The target is the endoribonuclease GhoS from Salmonella enterica.

Target sequence: MNINTYIITFNDISNLPVKTAVLDAVLLPEGFSKIIADSYGIPRQLPLGSYAVINTMSKSGTERMIKFVCSKNLSIEPEFKTTLRDDYIF

Starting nanobody, numbered sequentially along the chain: QVQLQESGGGLVQAGGSLRLSCAASGRTSSIDAMGWFRQAPGKEREFVAAIYWSSGSTYDADSVKGRFAISRDNAKNTVYLQMNSLKPEDTAVYYCAAALLFSPDDPDDSFQYWGQGTQVTVSS

The predicted pose of the binder on its target:
């Protein structure tokens, strides 16, 4: 069982700051974070609209969970990109 | 965050019964389903059973169908695994897990939260 760190980046979030506060209220309680250590162990603040999550699910499983959480709680179908932390450019 | 604590494991003779419990704590209102997995020495972790939290609908792996029954007590935030007609091949560490979205077609890729496991040993 592999533990993965994913960085989730929501599209066009910078143009709608109110949506960021709404995303925070839904995602942070489910273990998402706006700060994550990079591959060197240095804490990094993620850009607005980006979140980190650590889990054992695949990329596709993680994306299904995020889509469901957003649909159930916010009635939206957001566009986002999912990147493994080790592939993410800080 | 959700924390899961298993209990009820132990040593039992073949043909016997055992009941596992898993208590969930923390932010439990977001849980869609809870379930059990098991891992025998040298084998991959395998799905055993799951139950949807609100509806109570259950899903069982073919290997345990008819012998194991998953159930829940919503007031206690607890799921149970009743294991009957136990066989030596049921010997494994049993893990409790919780899903924010359970996909019955892909149970191995549905669970975000995991307990530490409880050992079940079935002697011949």
């Amino acid at each position: 069982m592999n533990i993965n760190t994913y960085i989730i980046t929501f599209n066009d979030i910078s143009n709608l700051p109110v949506k960021t506060a709404v995303l925070d209220a839904v995602l942070l309680p489910e273990g998402f974070s706006k700060i994550i250590a990079d591959s060197y162990g240095i804490p990094r603040q993620l850009p607005l609209g980006s979140y980190a999550v650590i889990n054992t699910m695949s990329k596709s499983g993680t994306e299904r969970m995020i889509k469901f959480v957003c649909s159930k709680n916010l009635s939206i179908e957001p566009e986002f990109k999912t990147t493994l932390r080790d592939d993410y450019i800080f | 965050q959700v924390q899961l604590q298993e209990s009820g494991g132990g040593l039992v003779q073949a043909g016997g019964s055992l009941r596992l419990s898993c208590a969930a704590s923390g932010r439990t209102s977001s849980i869609d389903a809870m379930g059990w997995f098991r891992q025998a020495p040298g084998k991959e972790r395998e799905f055993v059973a799951a139950i949807y939290w609100s509806s109570g609908s259950t899903y069982d792996a073919d290997s345990v169908k008819g012998r194991f029954a998953i159930s829940r007590d919503n007031a206690k935030n607890t799921v149970y695994l009743q294991m009957n007609s136990l066989k030596p091949e049921d010997t494994a560490v049993y893990y409790c897990a919780a899903a924010l979205l359970f996909s019955p077609d892909d149970p191995d890729d549905s669970f975000q939260y995991w307990g530490q496991g409880t050992q079940v040993t079935v002697s011949s």

All structures and outcomes described here were computed, and none was measured in an experiment.

## Design 1: Gln112Met

The CDR3 mutation Gln112Met enhanced predicted binding and gave the new running best. The starting nanobody could not be placed reliably on GhoS, so there were no glutamine contacts to compare. Met112 settled against the target's Met57 and Met65, suggesting that a flexible, nonpolar side chain suited this methionine patch better than a polar amide.

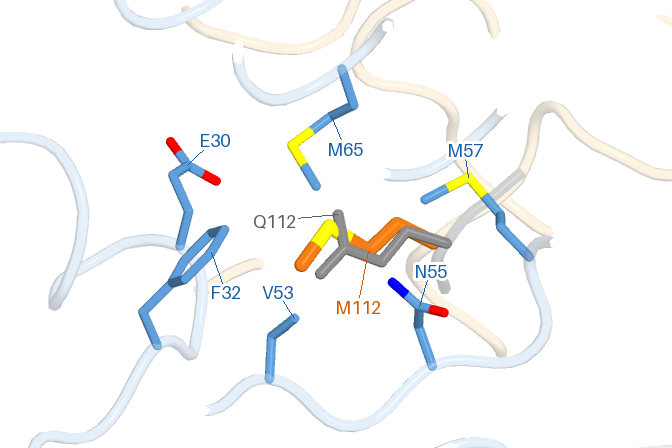
Gln112Met, with the old side chain in gray, the new one in orange and target residues, including Met57 and Met65, in blue. Throughout, dashed lines are the polar contacts of just the one model drawn; the description keeps to bonds found in a majority of the models.

## Design 2: Leu101Asp

With Leu101Asp, also in CDR3, predicted binding suffered, and the mutation was dropped. The leucine had rested against Phe68 on a target helix, whereas the aspartate variant had no dependable placement. A carboxylate is generally a poor partner for an aromatic face, though no modelled contact could confirm that explanation.

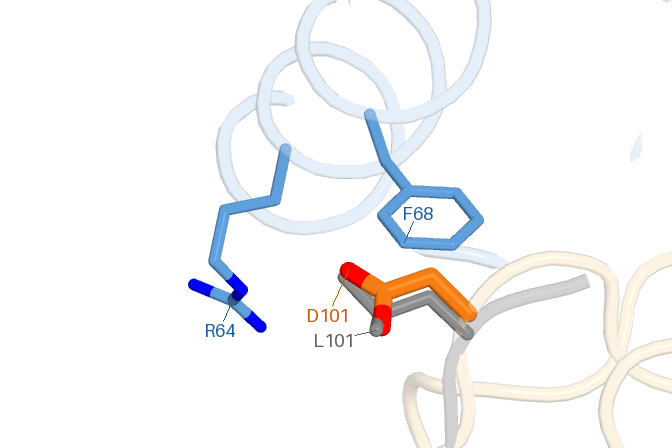
Leu101Asp, shown with target residues Arg64 and Phe68.

## Design 3: Leu101Gly

When Leu101Gly was modelled, the complex was greatly stabilized, and this became the running best. Glycine only grazed the target's Arg64 and Phe68, but the binder's Asp32 and Leu100 now met Phe68 in place of the deleted side chain. The backbone of binder Ser29 gained a hydrogen bond to target Lys72, while binder Trp114 lost its bond to target Thr56. Removing bulk, or freeing the backbone, probably let neighbouring residues fit the helix better.

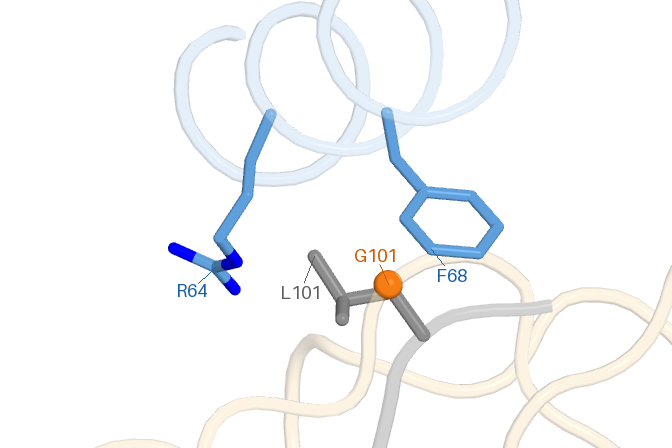
Leu101Gly beside the target's Arg64 and Phe68.

## Design 4: Asp109Arg

The CDR3 mutant Asp109Arg showed sharply diminished predicted binding and was discarded. Aspartate had lain against target Met57 and Ser58, hydrogen bonding to the Ser58 side chain, the Ser58 and Gly61 backbones and, through its own backbone, Arg64. Arginine kept the packing but bonded instead to the backbone of Thr56, Met57 and Ser58.

New links from binder Asp106 and Ser110 to target Arg64, and from binder Met112 to target Glu30, did not compensate. A long, positive side chain may fit poorly here, where a target loop enters the helix.

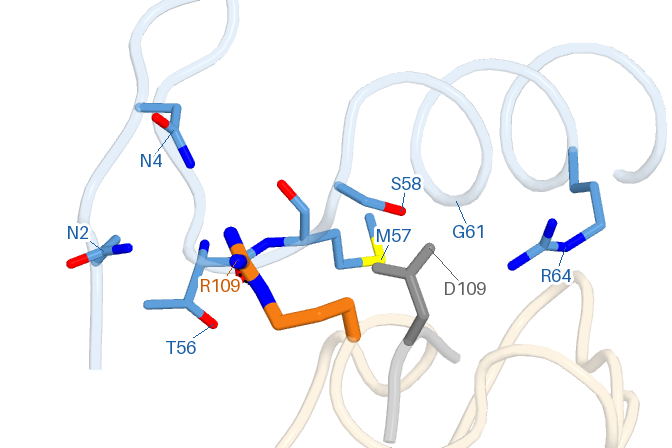
Asp109Arg among target residues including Thr56, Met57, Ser58, Gly61 and Arg64.

## Design 5: Ser103His

As for Ser103His in CDR3, predicted binding was essentially unaffected, and the running best stood. Serine had sat against target Arg64, which histidine merely brushed, while binder Asp106 gained a salt bridge to that arginine. The loss and the gain may have roughly cancelled.

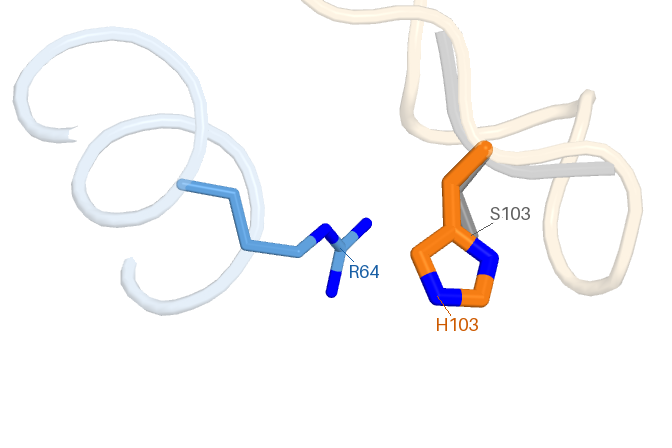
Ser103His next to the target's Arg64.

## Design 6: Asp109Glu

Modelling Asp109Glu gave a less stable complex, so aspartate stayed. Glutamate still touched target Ser58 and bonded to its backbone, but gave up the Met57 contact and the hydrogen bonds to Gly61, Arg64 and the Ser58 side chain. A salt bridge appeared between binder Asp106 and target Arg64. Since the charge was unchanged, the extra methylene seemed to spoil the fit.

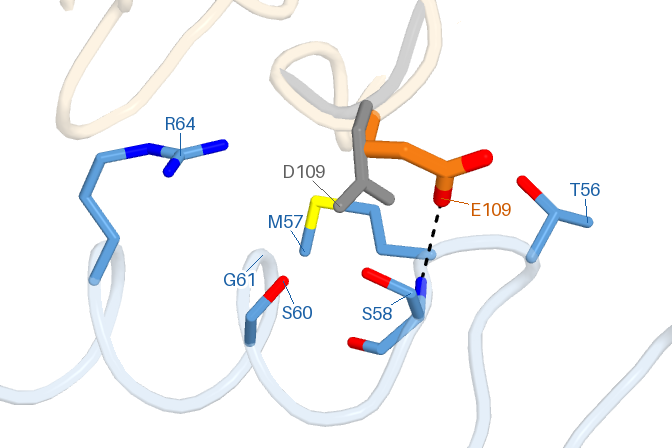
Asp109Glu with the target's Met57, Ser58, Gly61 and Arg64.

## Design 7: Ser103Phe

Ser103Phe enhanced predicted binding and was carried into the running best. Where serine had reached only target Arg64, phenylalanine lay against Phe68 as well, a helical turn away. A large hydrophobic ring plausibly bridged these side chains in a way that the smaller, more polar histidine had not.

Elsewhere, binder Asp105 formed a salt bridge with target Arg64, binder Gln1 met target Gly31, and binder Trp114 recovered its bond to target Thr56. In exchange, the binder lost the backbone hydrogen bonds from its Ser29 to Lys72 and its Asp109 to Arg64, along with the contact from its Leu100 to Phe68.

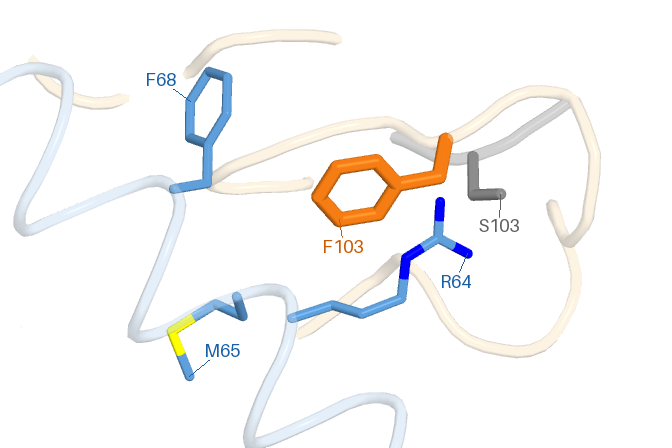
Ser103Phe alongside target residues Arg64, Met65 and Phe68.

## Design 8: Leu100His

With Leu100His in CDR3, predicted binding suffered badly, and leucine was retained. Both side chains contacted target Glu30, Met65 and Val69, but the mutant lost the contact of binder Gln1 with target Gly31 and the hydrogen bond from binder Tyr113 to Glu30. A flat, polar imidazole was presumably a poor substitute for leucine against methionine and valine.

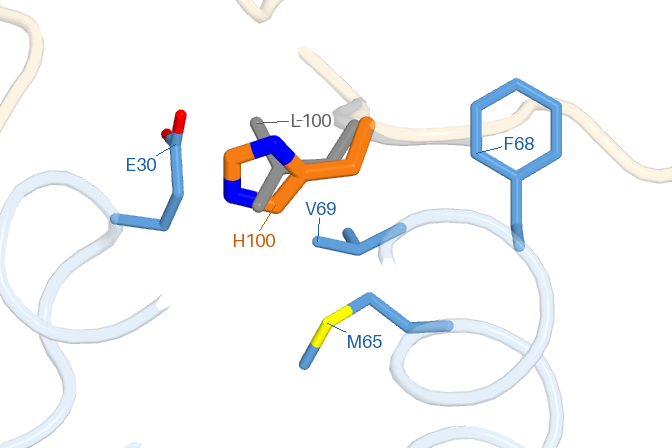
Leu100His with the target's Glu30, Met65, Phe68 and Val69.

## Design 9: Ser57Asn

When the binder's CDR2 mutation Ser57Asn was modelled, the complex was about as stable as before, and the change was not kept. Neither residue made lasting contact with GhoS, which likely explained the indifference.

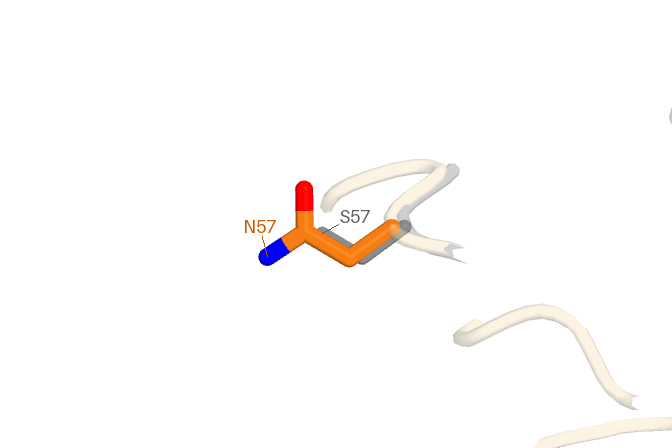
Ser57Asn in the binder, with no target residue near enough to draw.

## Design 10: Leu100Ser

The mutant Leu100Ser had greatly diminished predicted binding and was set aside. Serine hydrogen bonded to target Glu30 but surrendered leucine's packing against Glu30, Met65 and Val69. Binder Ser30 also lost its bond to Glu30, and binder Gln1 left target Gly31. Taken with the histidine result, this pointed to a need for nonpolar bulk that a hydrogen bond could not replace.

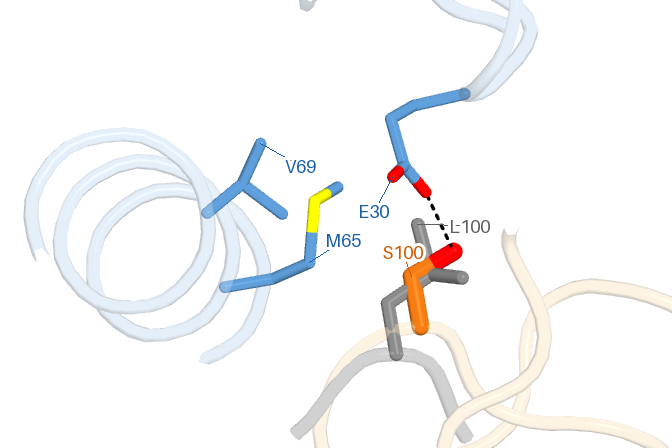
Leu100Ser facing target residues Glu30, Met65 and Val69.

## Design 11: Arg27Gln

In the case of Arg27Gln in CDR1, predicted binding hardly changed, and arginine remained. Both residues leaned on target Pro29, and the salt bridge to target Glu30 became a hydrogen bond. The positive charge apparently added little, as often happens where water competes for an ion pair.

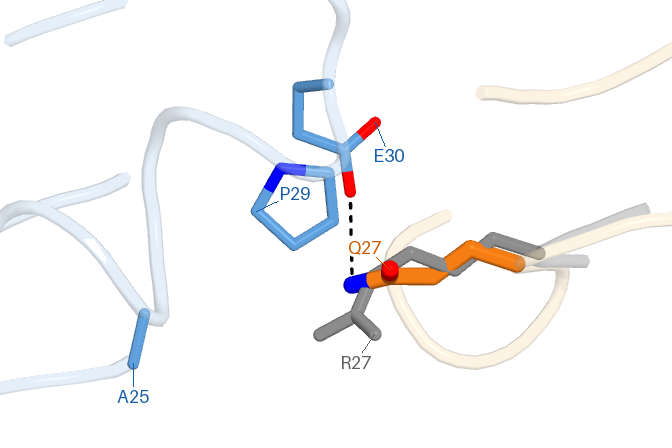
Arg27Gln near the target's Ala25, Pro29 and Glu30.

## Design 12: Phe111Arg

Once Phe111Arg was modelled in CDR3, the complex was strongly destabilized, leaving the running best unchanged. Phenylalanine had only skimmed target Thr56 and Met57, yet with arginine the nanobody had no well-defined position on the target. Such light contacts did not account for the loss. The ring may have supported the conformation of CDR3.

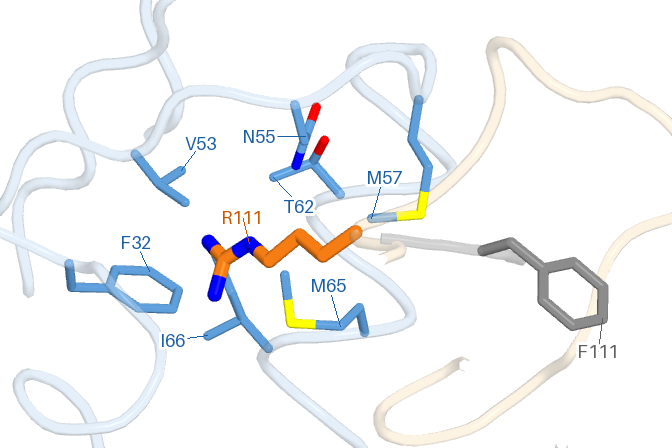
Phe111Arg laid onto the earlier design's pose, with target residues including Asn55, Met57 and Met65.

## Design 13: Phe111Val

Phe111Val severely diminished predicted binding and was not adopted. Valine made similar glancing contacts with target Thr56 and Met57, but the binder's Phe103, Asp105 and Met112 lost their respective interactions with the target's Phe68, Arg64 and Met57. These scattered losses fitted the idea that Phe111 braced the loop, a role for which a smaller, branched hydrophobic residue seemed inadequate.

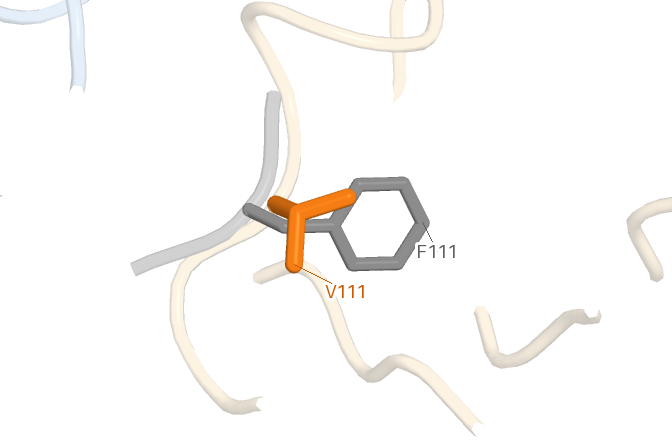
Phe111Val, with no target residue within drawing distance.

## Design 14: Gly101Asp

With Gly101Asp, predicted binding suffered heavily, so glycine stayed. Aspartate pressed against target Phe68, which glycine had scarcely reached, and the binder's Asp32 and Phe103 both lost contact with that ring. Binder Asp105 lost its salt bridge to target Arg64, although the backbone of binder Asp109 regained its bond there. Leucine and aspartate had both fared worse than glycine, suggesting that a side chain here obstructed better contacts and that charge added to the cost.

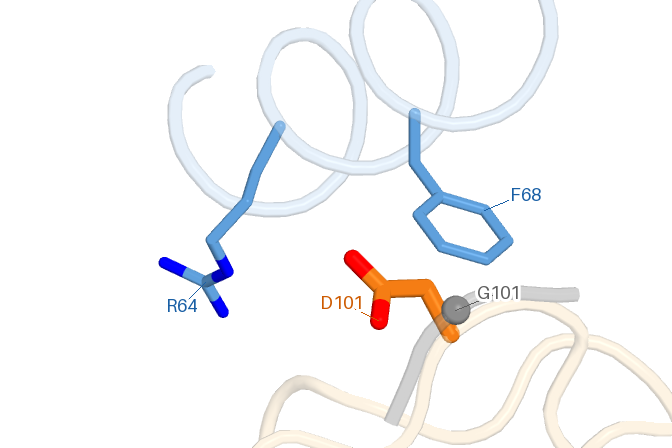
Gly101Asp beside target residues Arg64 and Phe68.

## Design 15: Arg27Tyr

When Arg27Tyr was modelled, the stability of the complex was largely unaffected, and the running best held. Tyrosine lay against target Pro29 and Glu30, replacing the salt bridge with packing. Arginine, glutamine and tyrosine all covered Pro29, which may have been all this position needed to do.

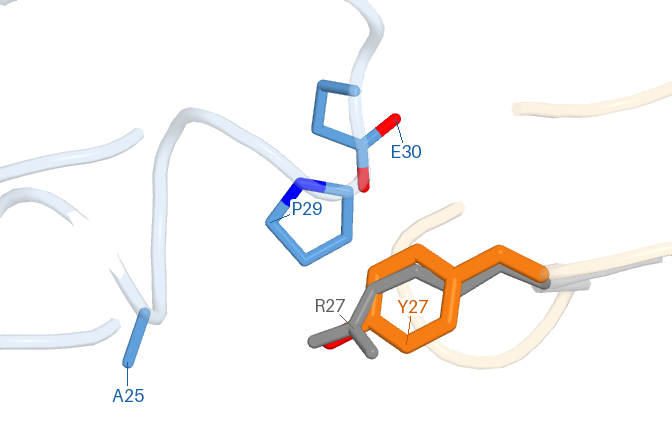
Arg27Tyr with the target's Ala25, Pro29 and Glu30.

## Design 16: Asp109His

The mutant Asp109His showed enhanced predicted binding and became the running best. Histidine kept the packing against target Met57 and Ser58 and the bond to the Ser58 backbone. It lost the bonds to Gly61 and the Ser58 side chain, and binder Met112 came away from Met57.

The contacts therefore did not explain the gain. A compact, largely neutral ring might cost less to desolvate than aspartate, glutamate or arginine, although the last two were tested before Phe103 was present.

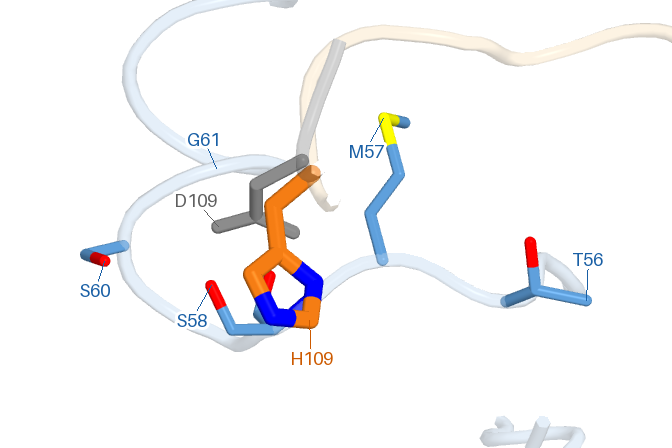
Asp109His among the target's Thr56, Met57, Ser58, Ser60 and Gly61.

## The final design and what the predictions favor

The best design overall carried Leu101Gly/Ser103Phe/Asp109His/Gln112Met, all in CDR3. It was predicted to bind far better than the starting nanobody, with a confidently modelled interface.

Final sequence: QVQLQESGGGLVQAGGSLRLSCAASGRTSSIDAMGWFRQAPGKEREFVAAIYWSSGSTYDADSVKGRFAISRDNAKNTVYLQMNSLKPEDTAVYYCAAALGFFPDDPDHSFMYWGQGTQVTVSS

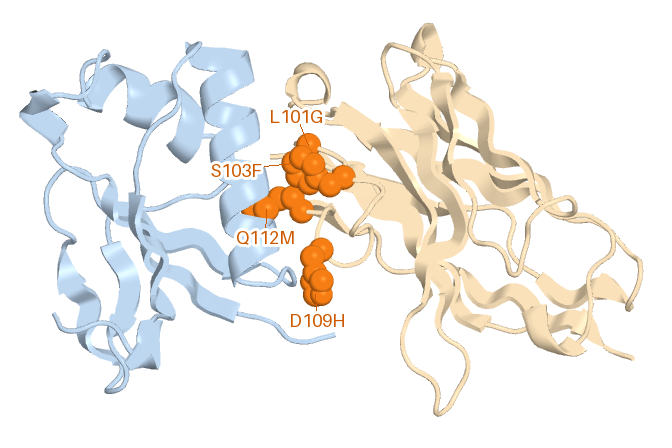
The whole final complex, with the target in pale blue, the binder in pale orange and the side chains that differ from the start as orange spheres.

The predictions favored a CDR3 fitted closely to the target helix. That meant an aliphatic leucine at binder position 100 against target Met65 and Val69, glycine at 101 to leave room around target Phe68, and a hydrophobic aromatic ring at 103 spanning target Arg64 and Phe68, with binder Asp105 pairing with Arg64. Histidine did best at 109, beside target Met57 and Ser58. Methionine was preferred to glutamine at 112, although its initial contacts did not all persist, and phenylalanine was strongly preferred at 111, probably as a support for the loop.

Around this core, binder Ser30 and Tyr113 hydrogen bonded to target Glu30, and binder Asp32 touched target Phe68. The framework contributed Gln1 against target Pro29, Arg45 and Trp114 against target Met1, and a bond from Trp114 to target Thr56. None of these binder residues was mutated, so their importance remained untested, while positions 27 and 57 tolerated the substitutions tried.

The predictions argued against polar residues at binder position 100, bulk or negative charge at 101, long charged side chains at 109 and removal of the ring at 111. Throughout, a new hydrogen bond or salt bridge was a less reliable guide than how well the loop as a whole fitted the target.